Client: How does an antibody grip a surface where exposed aromatic and methionine side chains lie among amides and charges of both signs? That is the problem posed by this DUF5348 domain-containing protein from Paenibacillaceae.

The target: MLLLKLLSEPAHFKQAYEERWLIAVYKDSCLVEDGYPIEMFNSNTVKIAGTYYFVEECKFEGRLVIRQTSHSTIAQKTLA

The starting Fv: VH: QITLKESGPTLVKPTQTLTLTCTVSGFSLTSSLIHWIRQPPGKALEWLGVISLSGKTYYNAAFMSRLTITKDNSKNQVVLTMNNMDPVDTATYYCARNQGPGPALYYWGQGTLVTVSS VL: DIQMTQSPSSLSASVGDRVTITCKASQDILENLAWYQQKPGKAPKLLIYDASERATGVPDRFSGSGYGTDFTFTISSLQPEDIATYFCQQYDTNPYTFGQGTKLEIK

Consultant: It has to cover the greasy groups while giving the polar ones partners. With each chain numbered sequentially, not by an antibody scheme, the target's strands present M40, K47, Y52 and F54, and its loops present S43, N44, E56 and E57. Every structure and outcome here is a computed prediction, untested by experiment.

Client: Would heavy L53→I bind more weakly than the starting design, or more strongly?

Consultant: Much more weakly, by prediction. In CDR-H2, the leucine rests against target F54 and E57, and its backbone hydrogen-bonds to E56. The mutant cannot be placed reliably, so a poor fit for isoleucine's earlier branch is only a guess.

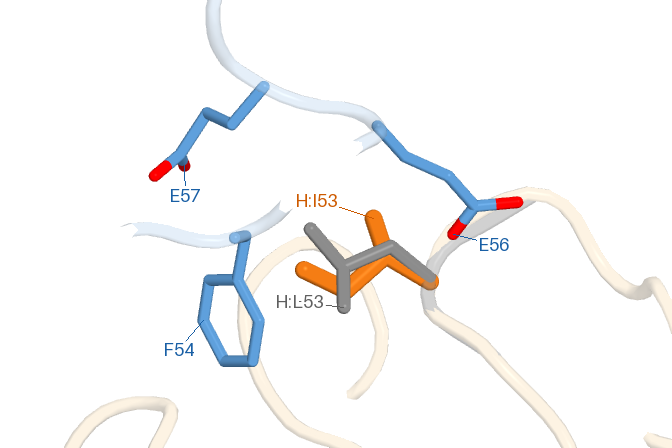
Heavy L53→I is overlaid on the earlier pose, with the old side chain gray, the new one orange, and target F54, E56 and E57 blue. Only one of the repeated predictions is pictured each time, with dashes for its possible hydrogen bonds; the text goes by what most predictions agree on, which may be fewer bonds.

Client: Does heavy S52→K enhance binding?

Consultant: Yes, predicted binding improves, and the mutation is kept. This CDR-H2 serine hydrogen-bonds to target E56; lysine instead lies against E56 and bonds to N44. Light N32 gains a bond to the target's F41 backbone, while heavy Y58 leaves S43. A long, positive side chain plausibly suits this acidic neighborhood.

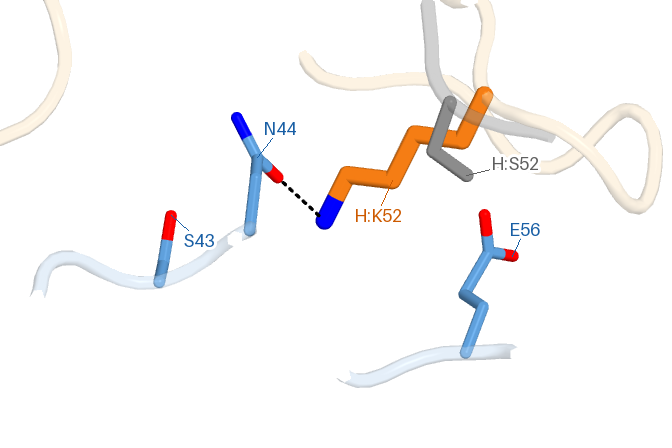
Heavy S52→K is shown with target S43, N44 and E56.

Client: Is it fair to say that heavy G102→P outperforms the best design so far?

Consultant: No, it is predicted to underperform badly. The CDR-H3 glycine only grazes target Y52, and the mutant has no dependable pose. Proline may restrict the loop's shape, but the contacts don't settle that.

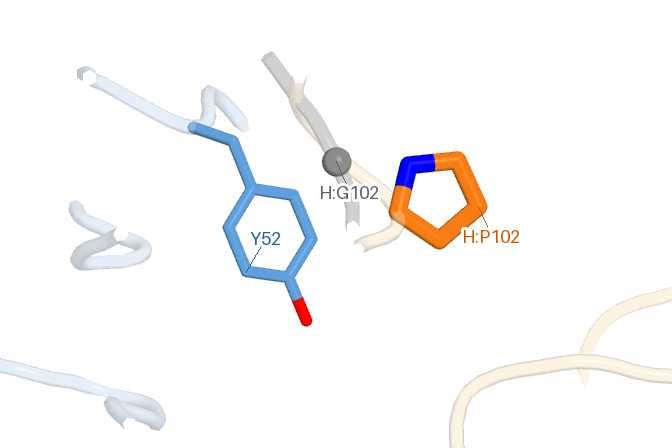
Heavy G102→P is overlaid on the earlier pose beside target Y52.

Client: Would light Y96→L weaken binding or strengthen it?

Consultant: Weaken it, according to the predictions. The CDR-L3 tyrosine hydrogen-bonds to target N42 and N44, whereas leucine makes no lasting contact. Other light-chain bonds form, but heavy K52 also loses N44. Tyrosine's reach and hydroxyl both seem useful.

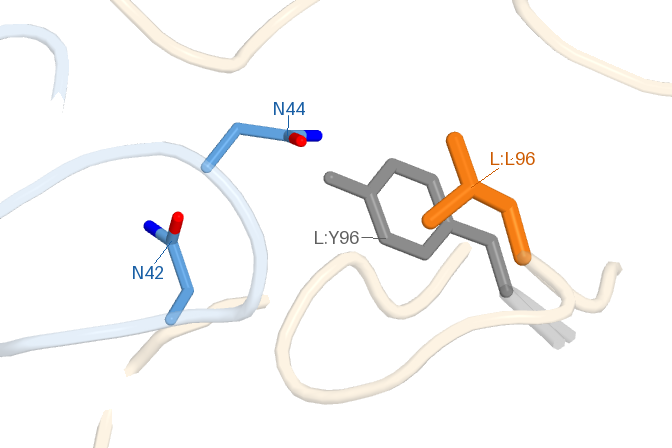
Light Y96→L is shown with target N42 and N44.

Client: Does heavy G102→S improve binding?

Consultant: No, computed binding falls sharply. Glycine has only a glancing contact with target Y52 to lose, and the serine mutant has no trustworthy placement, so the drop is unexplained.

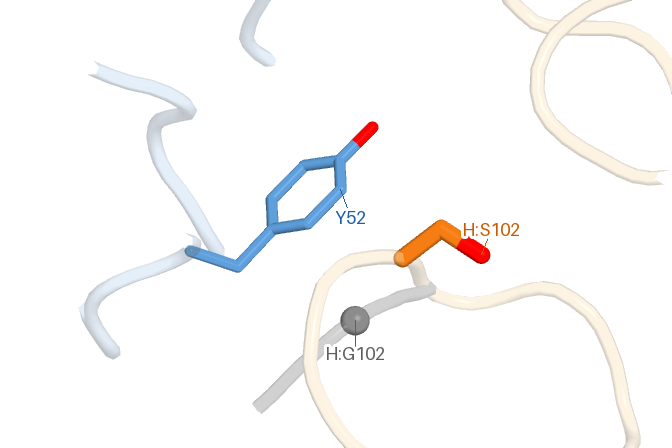
Heavy G102→S is overlaid on the earlier pose near target Y52.

Client: Does heavy Y58→D with heavy G102→M outperform the best design so far?

Consultant: It does in the predictions, and both mutations carry forward. Methionine settles against target Y52, which glycine hardly reaches. In CDR-H2, aspartate brushes target S43 and N44, replacing a tyrosine with no stable contact. Light Y96 gains a bond to S43, though heavy K52 loses its bond to N44 and CDR-H3 loses T45. Covering an aromatic ring with methionine is reasonable chemistry, but neither mutation can take the credit alone.

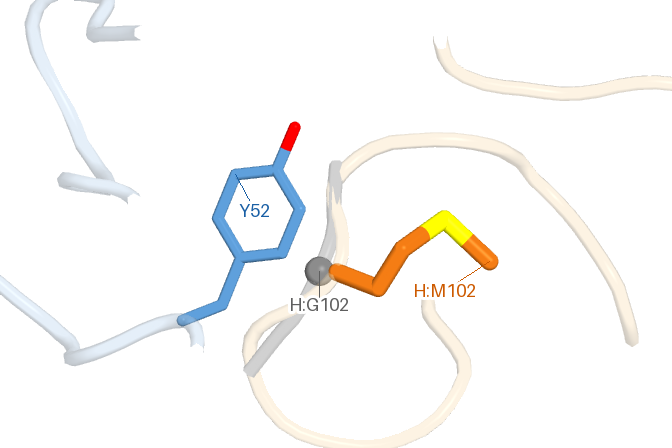
Heavy G102→M is shown with target Y52.

Client: Would heavy L33→M plus heavy L53→R bind more weakly or more strongly?

Consultant: Far more weakly, the modelling suggests. At heavy 33, in CDR-H1, either residue touches target N44 and F54. Arginine retains F54 and forms a salt bridge with E57, but the backbone bonds from heavy 53 and S54 to target E56 disappear. The new charge pair may not repay that loss, though this mutant alone cannot apportion blame.

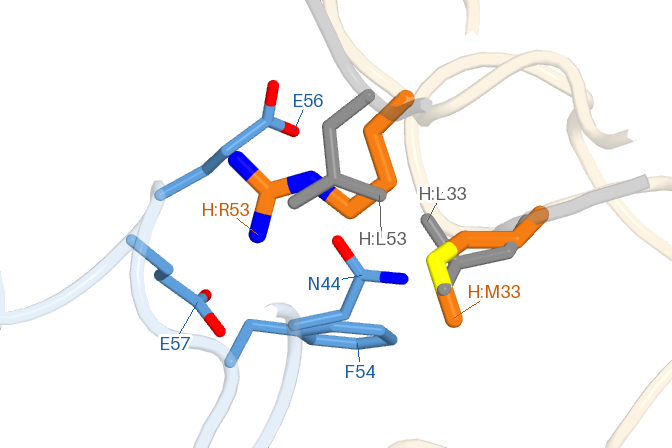
Heavy L53→R and L33→M are shown with target N44, F54, E56 and E57.

Client: Does combining heavy L53→I with light Y96→W enhance binding?

Consultant: No, it greatly reduces predicted binding. Isoleucine keeps target F54 and the backbone bond to E56, but no longer nestles against E56 and E57. Tryptophan keeps the bond to target S43 and drops the one to N44. Either loss could contribute.

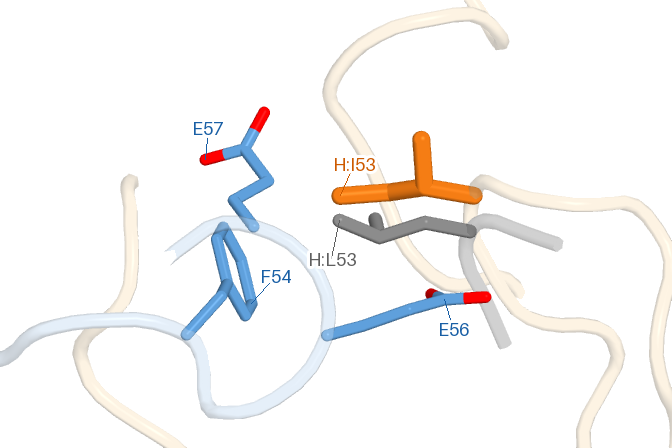
Heavy L53→I is shown with target F54, E56 and E57.

Client: Is it accurate to say that light D50→N beats the best design so far?

Consultant: No, it is expected to fall far behind. The CDR-L2 aspartate forms a salt bridge with target K47, hydrogen-bonds to Y52 and lies against M40 and Y52. Asparagine preserves only the hydrogen bond. Since the two are nearly the same size, the missing charge is the likely cause.

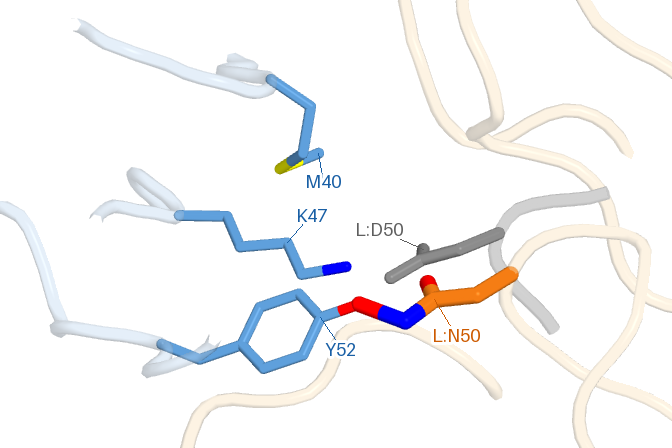
Light D50→N is shown with target M40, K47 and Y52.

Client: Is heavy L53→K weaker or stronger?

Consultant: Much weaker, as modelled. Lysine keeps target F54 and the backbone bond to E56, but trades leucine's close fit against E56 and E57 for a salt bridge with E57. Shape apparently matters more here than complementary charge.

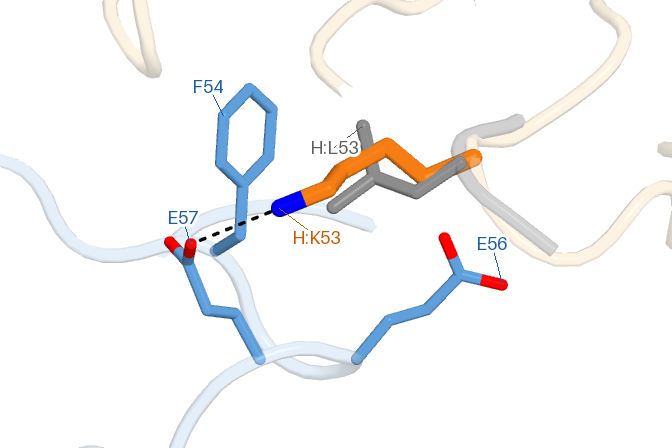
Heavy L53→K is shown with target F54, E56 and E57.

Client: Does heavy L33→M enhance binding by itself?

Consultant: No, predicted binding is essentially unaltered, so leucine stays. Both residues cover target N44 and F54, with some reshuffling of contacts nearby. That points to heavy L53→R as the main liability in the earlier pair.

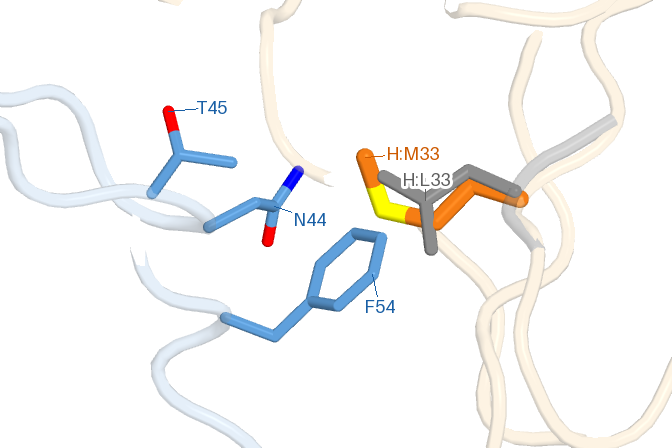
Heavy L33→M is shown with target N44, T45 and F54.

Client: Can we say that heavy K52→H outperforms the best design so far?

Consultant: No, it underperforms by a wide computed margin. Lysine lies along target E56, while histidine hydrogen-bonds to it and leans on N44. Those contacts look reasonable, so the cost may come from replacing a flexible, positive chain with a mostly neutral ring.

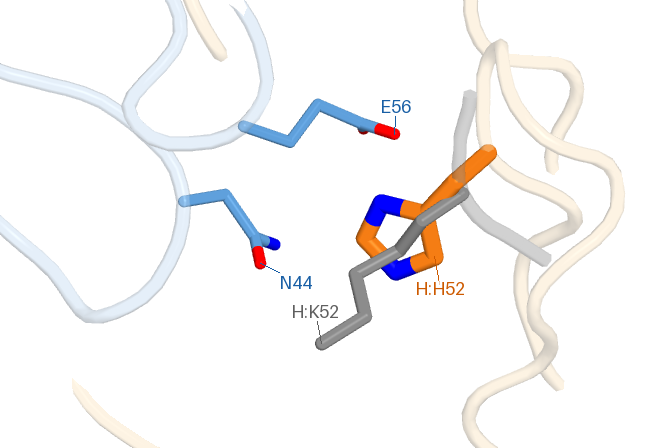
Heavy K52→H is shown with target N44 and E56.

Client: Would heavy P101→L with light N32→R loosen binding or tighten it?

Consultant: The prediction is much looser binding. The CDR-H3 proline sits against target Y52, Y53 and F54, while the CDR-L1 asparagine touches M40 and bonds to the F41 backbone. The mutant yields no reliable pose. Either larger side chain might disturb a close fit, and their effects cannot be separated.

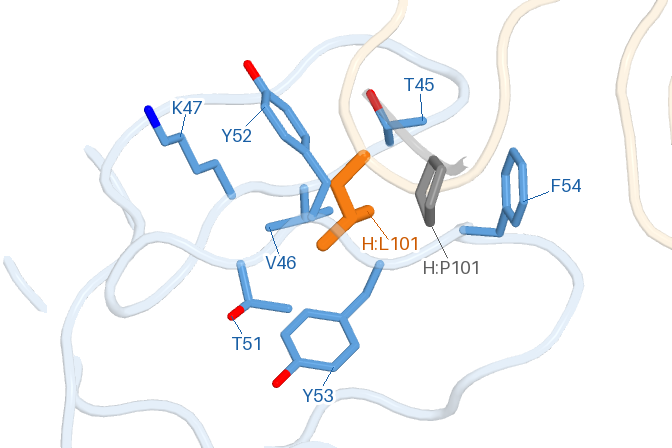
Heavy P101→L is overlaid on the earlier pose among target residues including Y52, Y53 and F54.

Client: Does light D92→Q help binding?

Consultant: No, it lowers predicted binding. Both residues at this CDR-L3 position merely skim target F41 and N42, so the contacts offer no explanation.

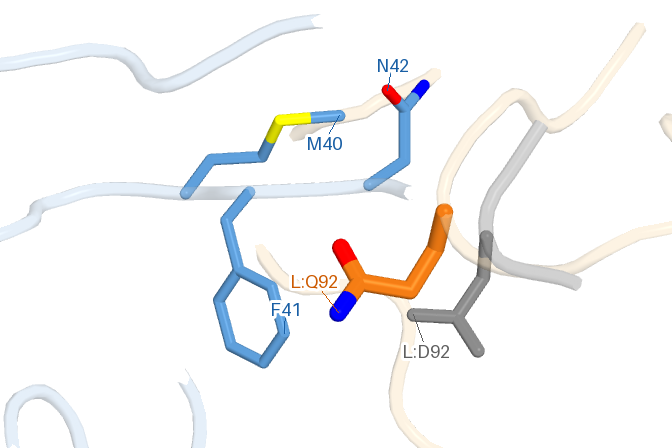
Light D92→Q is shown with target M40, F41 and N42.

Client: Is it true that light Y96→R surpasses the best design so far?

Consultant: No, it is predicted to do far worse. Tyrosine here hydrogen-bonds to target S43 and N44, whereas arginine scarcely meets N44. Light N94 picks up S43, but length and polarity alone seem unable to replace the phenol ring.

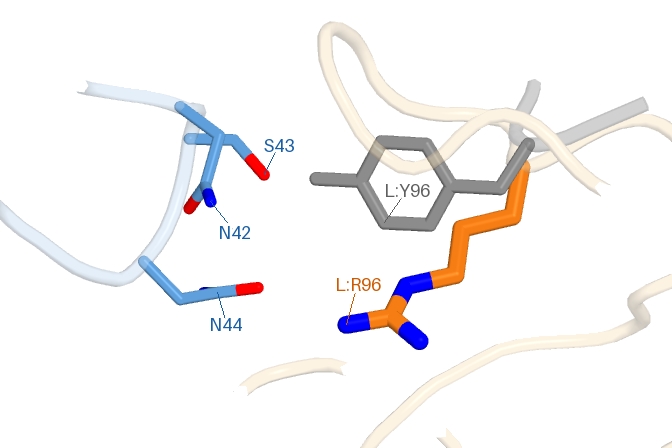
Light Y96→R is shown with target N42, S43 and N44.

Client: Would heavy V50→L bind more weakly or more strongly?

Consultant: More strongly, by prediction, and it is kept. Both residues at this CDR-H2 position only brush target N44. Nearby, heavy D58 gains a bond to N44, while heavy L53 eases off E56 and light Y96 loses S43. The benefit may be indirect, but the same shifts accompany the neutral heavy L33→M, so they don't explain it.

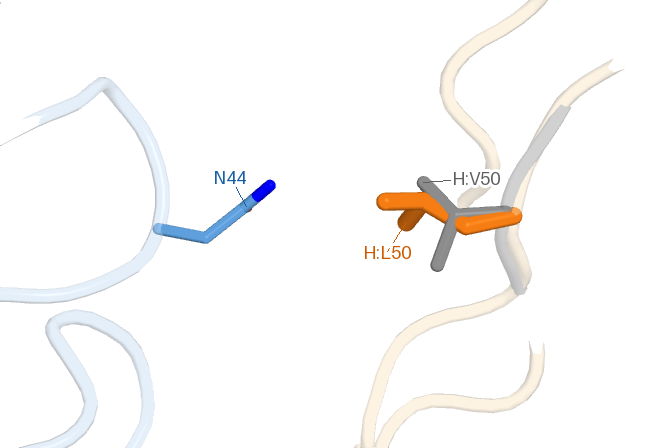
Heavy V50→L is shown with target N44.

Client: Does light D50→M together with light Y96→F enhance binding?

Consultant: No, modelled binding declines. Methionine keeps target M40 but gives up the K47 salt bridge and the Y52 contacts. Phenylalanine, lacking the hydroxyl, loses the bond to N44. Added contact with M40 from heavy P103 and light Y91 apparently fails to compensate, and each mutation's share is unknown.

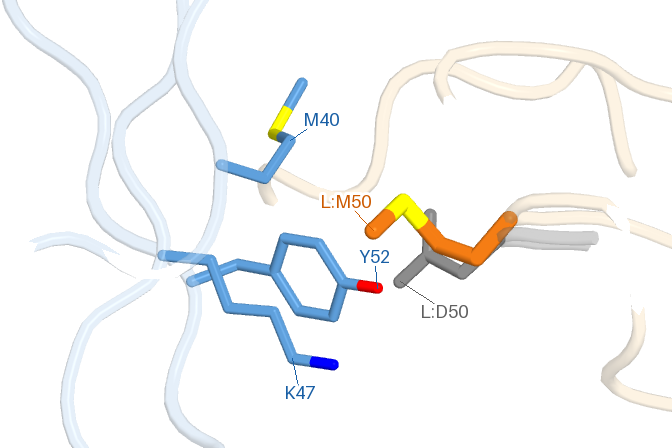
Light D50→M is shown with target M40, K47 and Y52.

Client: Is it fair to say that heavy L53→P outperforms the best design so far?

Consultant: No, it is predicted to underperform. Proline still meets target F54 but loses E57 and the backbone bond to E56, probably because it has no backbone NH to donate.

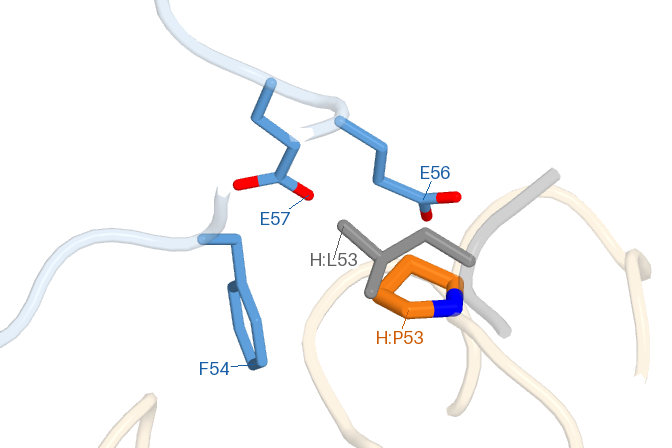
Heavy L53→P is shown with target F54, E56 and E57.

Client: Which design ranks highest overall?

Consultant: The one with heavy V50→L, S52→K, Y58→D and G102→M, and an unchanged light chain. It is predicted to bind far better than the start, with a confidently modelled interface.

Its sequence: VH: QITLKESGPTLVKPTQTLTLTCTVSGFSLTSSLIHWIRQPPGKALEWLGLIKLSGKTDYNAAFMSRLTITKDNSKNQVVLTMNNMDPVDTATYYCARNQGPMPALYYWGQGTLVTVSS VL: DIQMTQSPSSLSASVGDRVTITCKASQDILENLAWYQQKPGKAPKLLIYDASERATGVPDRFSGSGYGTDFTFTISSLQPEDIATYFCQQYDTNPYTFGQGTKLEIK

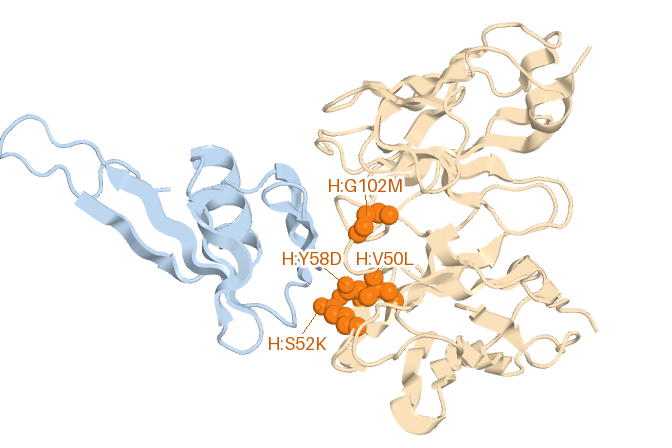
The final complex shows the target in pale blue and the binder in pale orange, with side chains that differ from the start as orange spheres.

Client: So what does this target want from a binder?

Consultant: The predictions favor nonpolar cover for target Y52 and F54, supplied by heavy P101, M102, P103 and L53, with leucine or methionine at heavy 33. Target E56 suits a lysine at heavy 52 and backbone hydrogen bonds from heavy 53 and 54. Target K47 calls for aspartate at light 50, while light N32 holds the M40 and F41 region. Around target N44, they favor tyrosine at light 96 and leucine at heavy 50, plus aspartate at heavy 58, whose support comes only in combination with heavy M102.

They argue against replacing heavy L53, even to gain a salt bridge, and against neutralizing light D50 or exchanging light Y96. They also disfavor histidine at heavy 52, proline or serine at heavy 102, and glutamine at light 92. Across this site, the predictions reward complementary charge only where the close fit is preserved.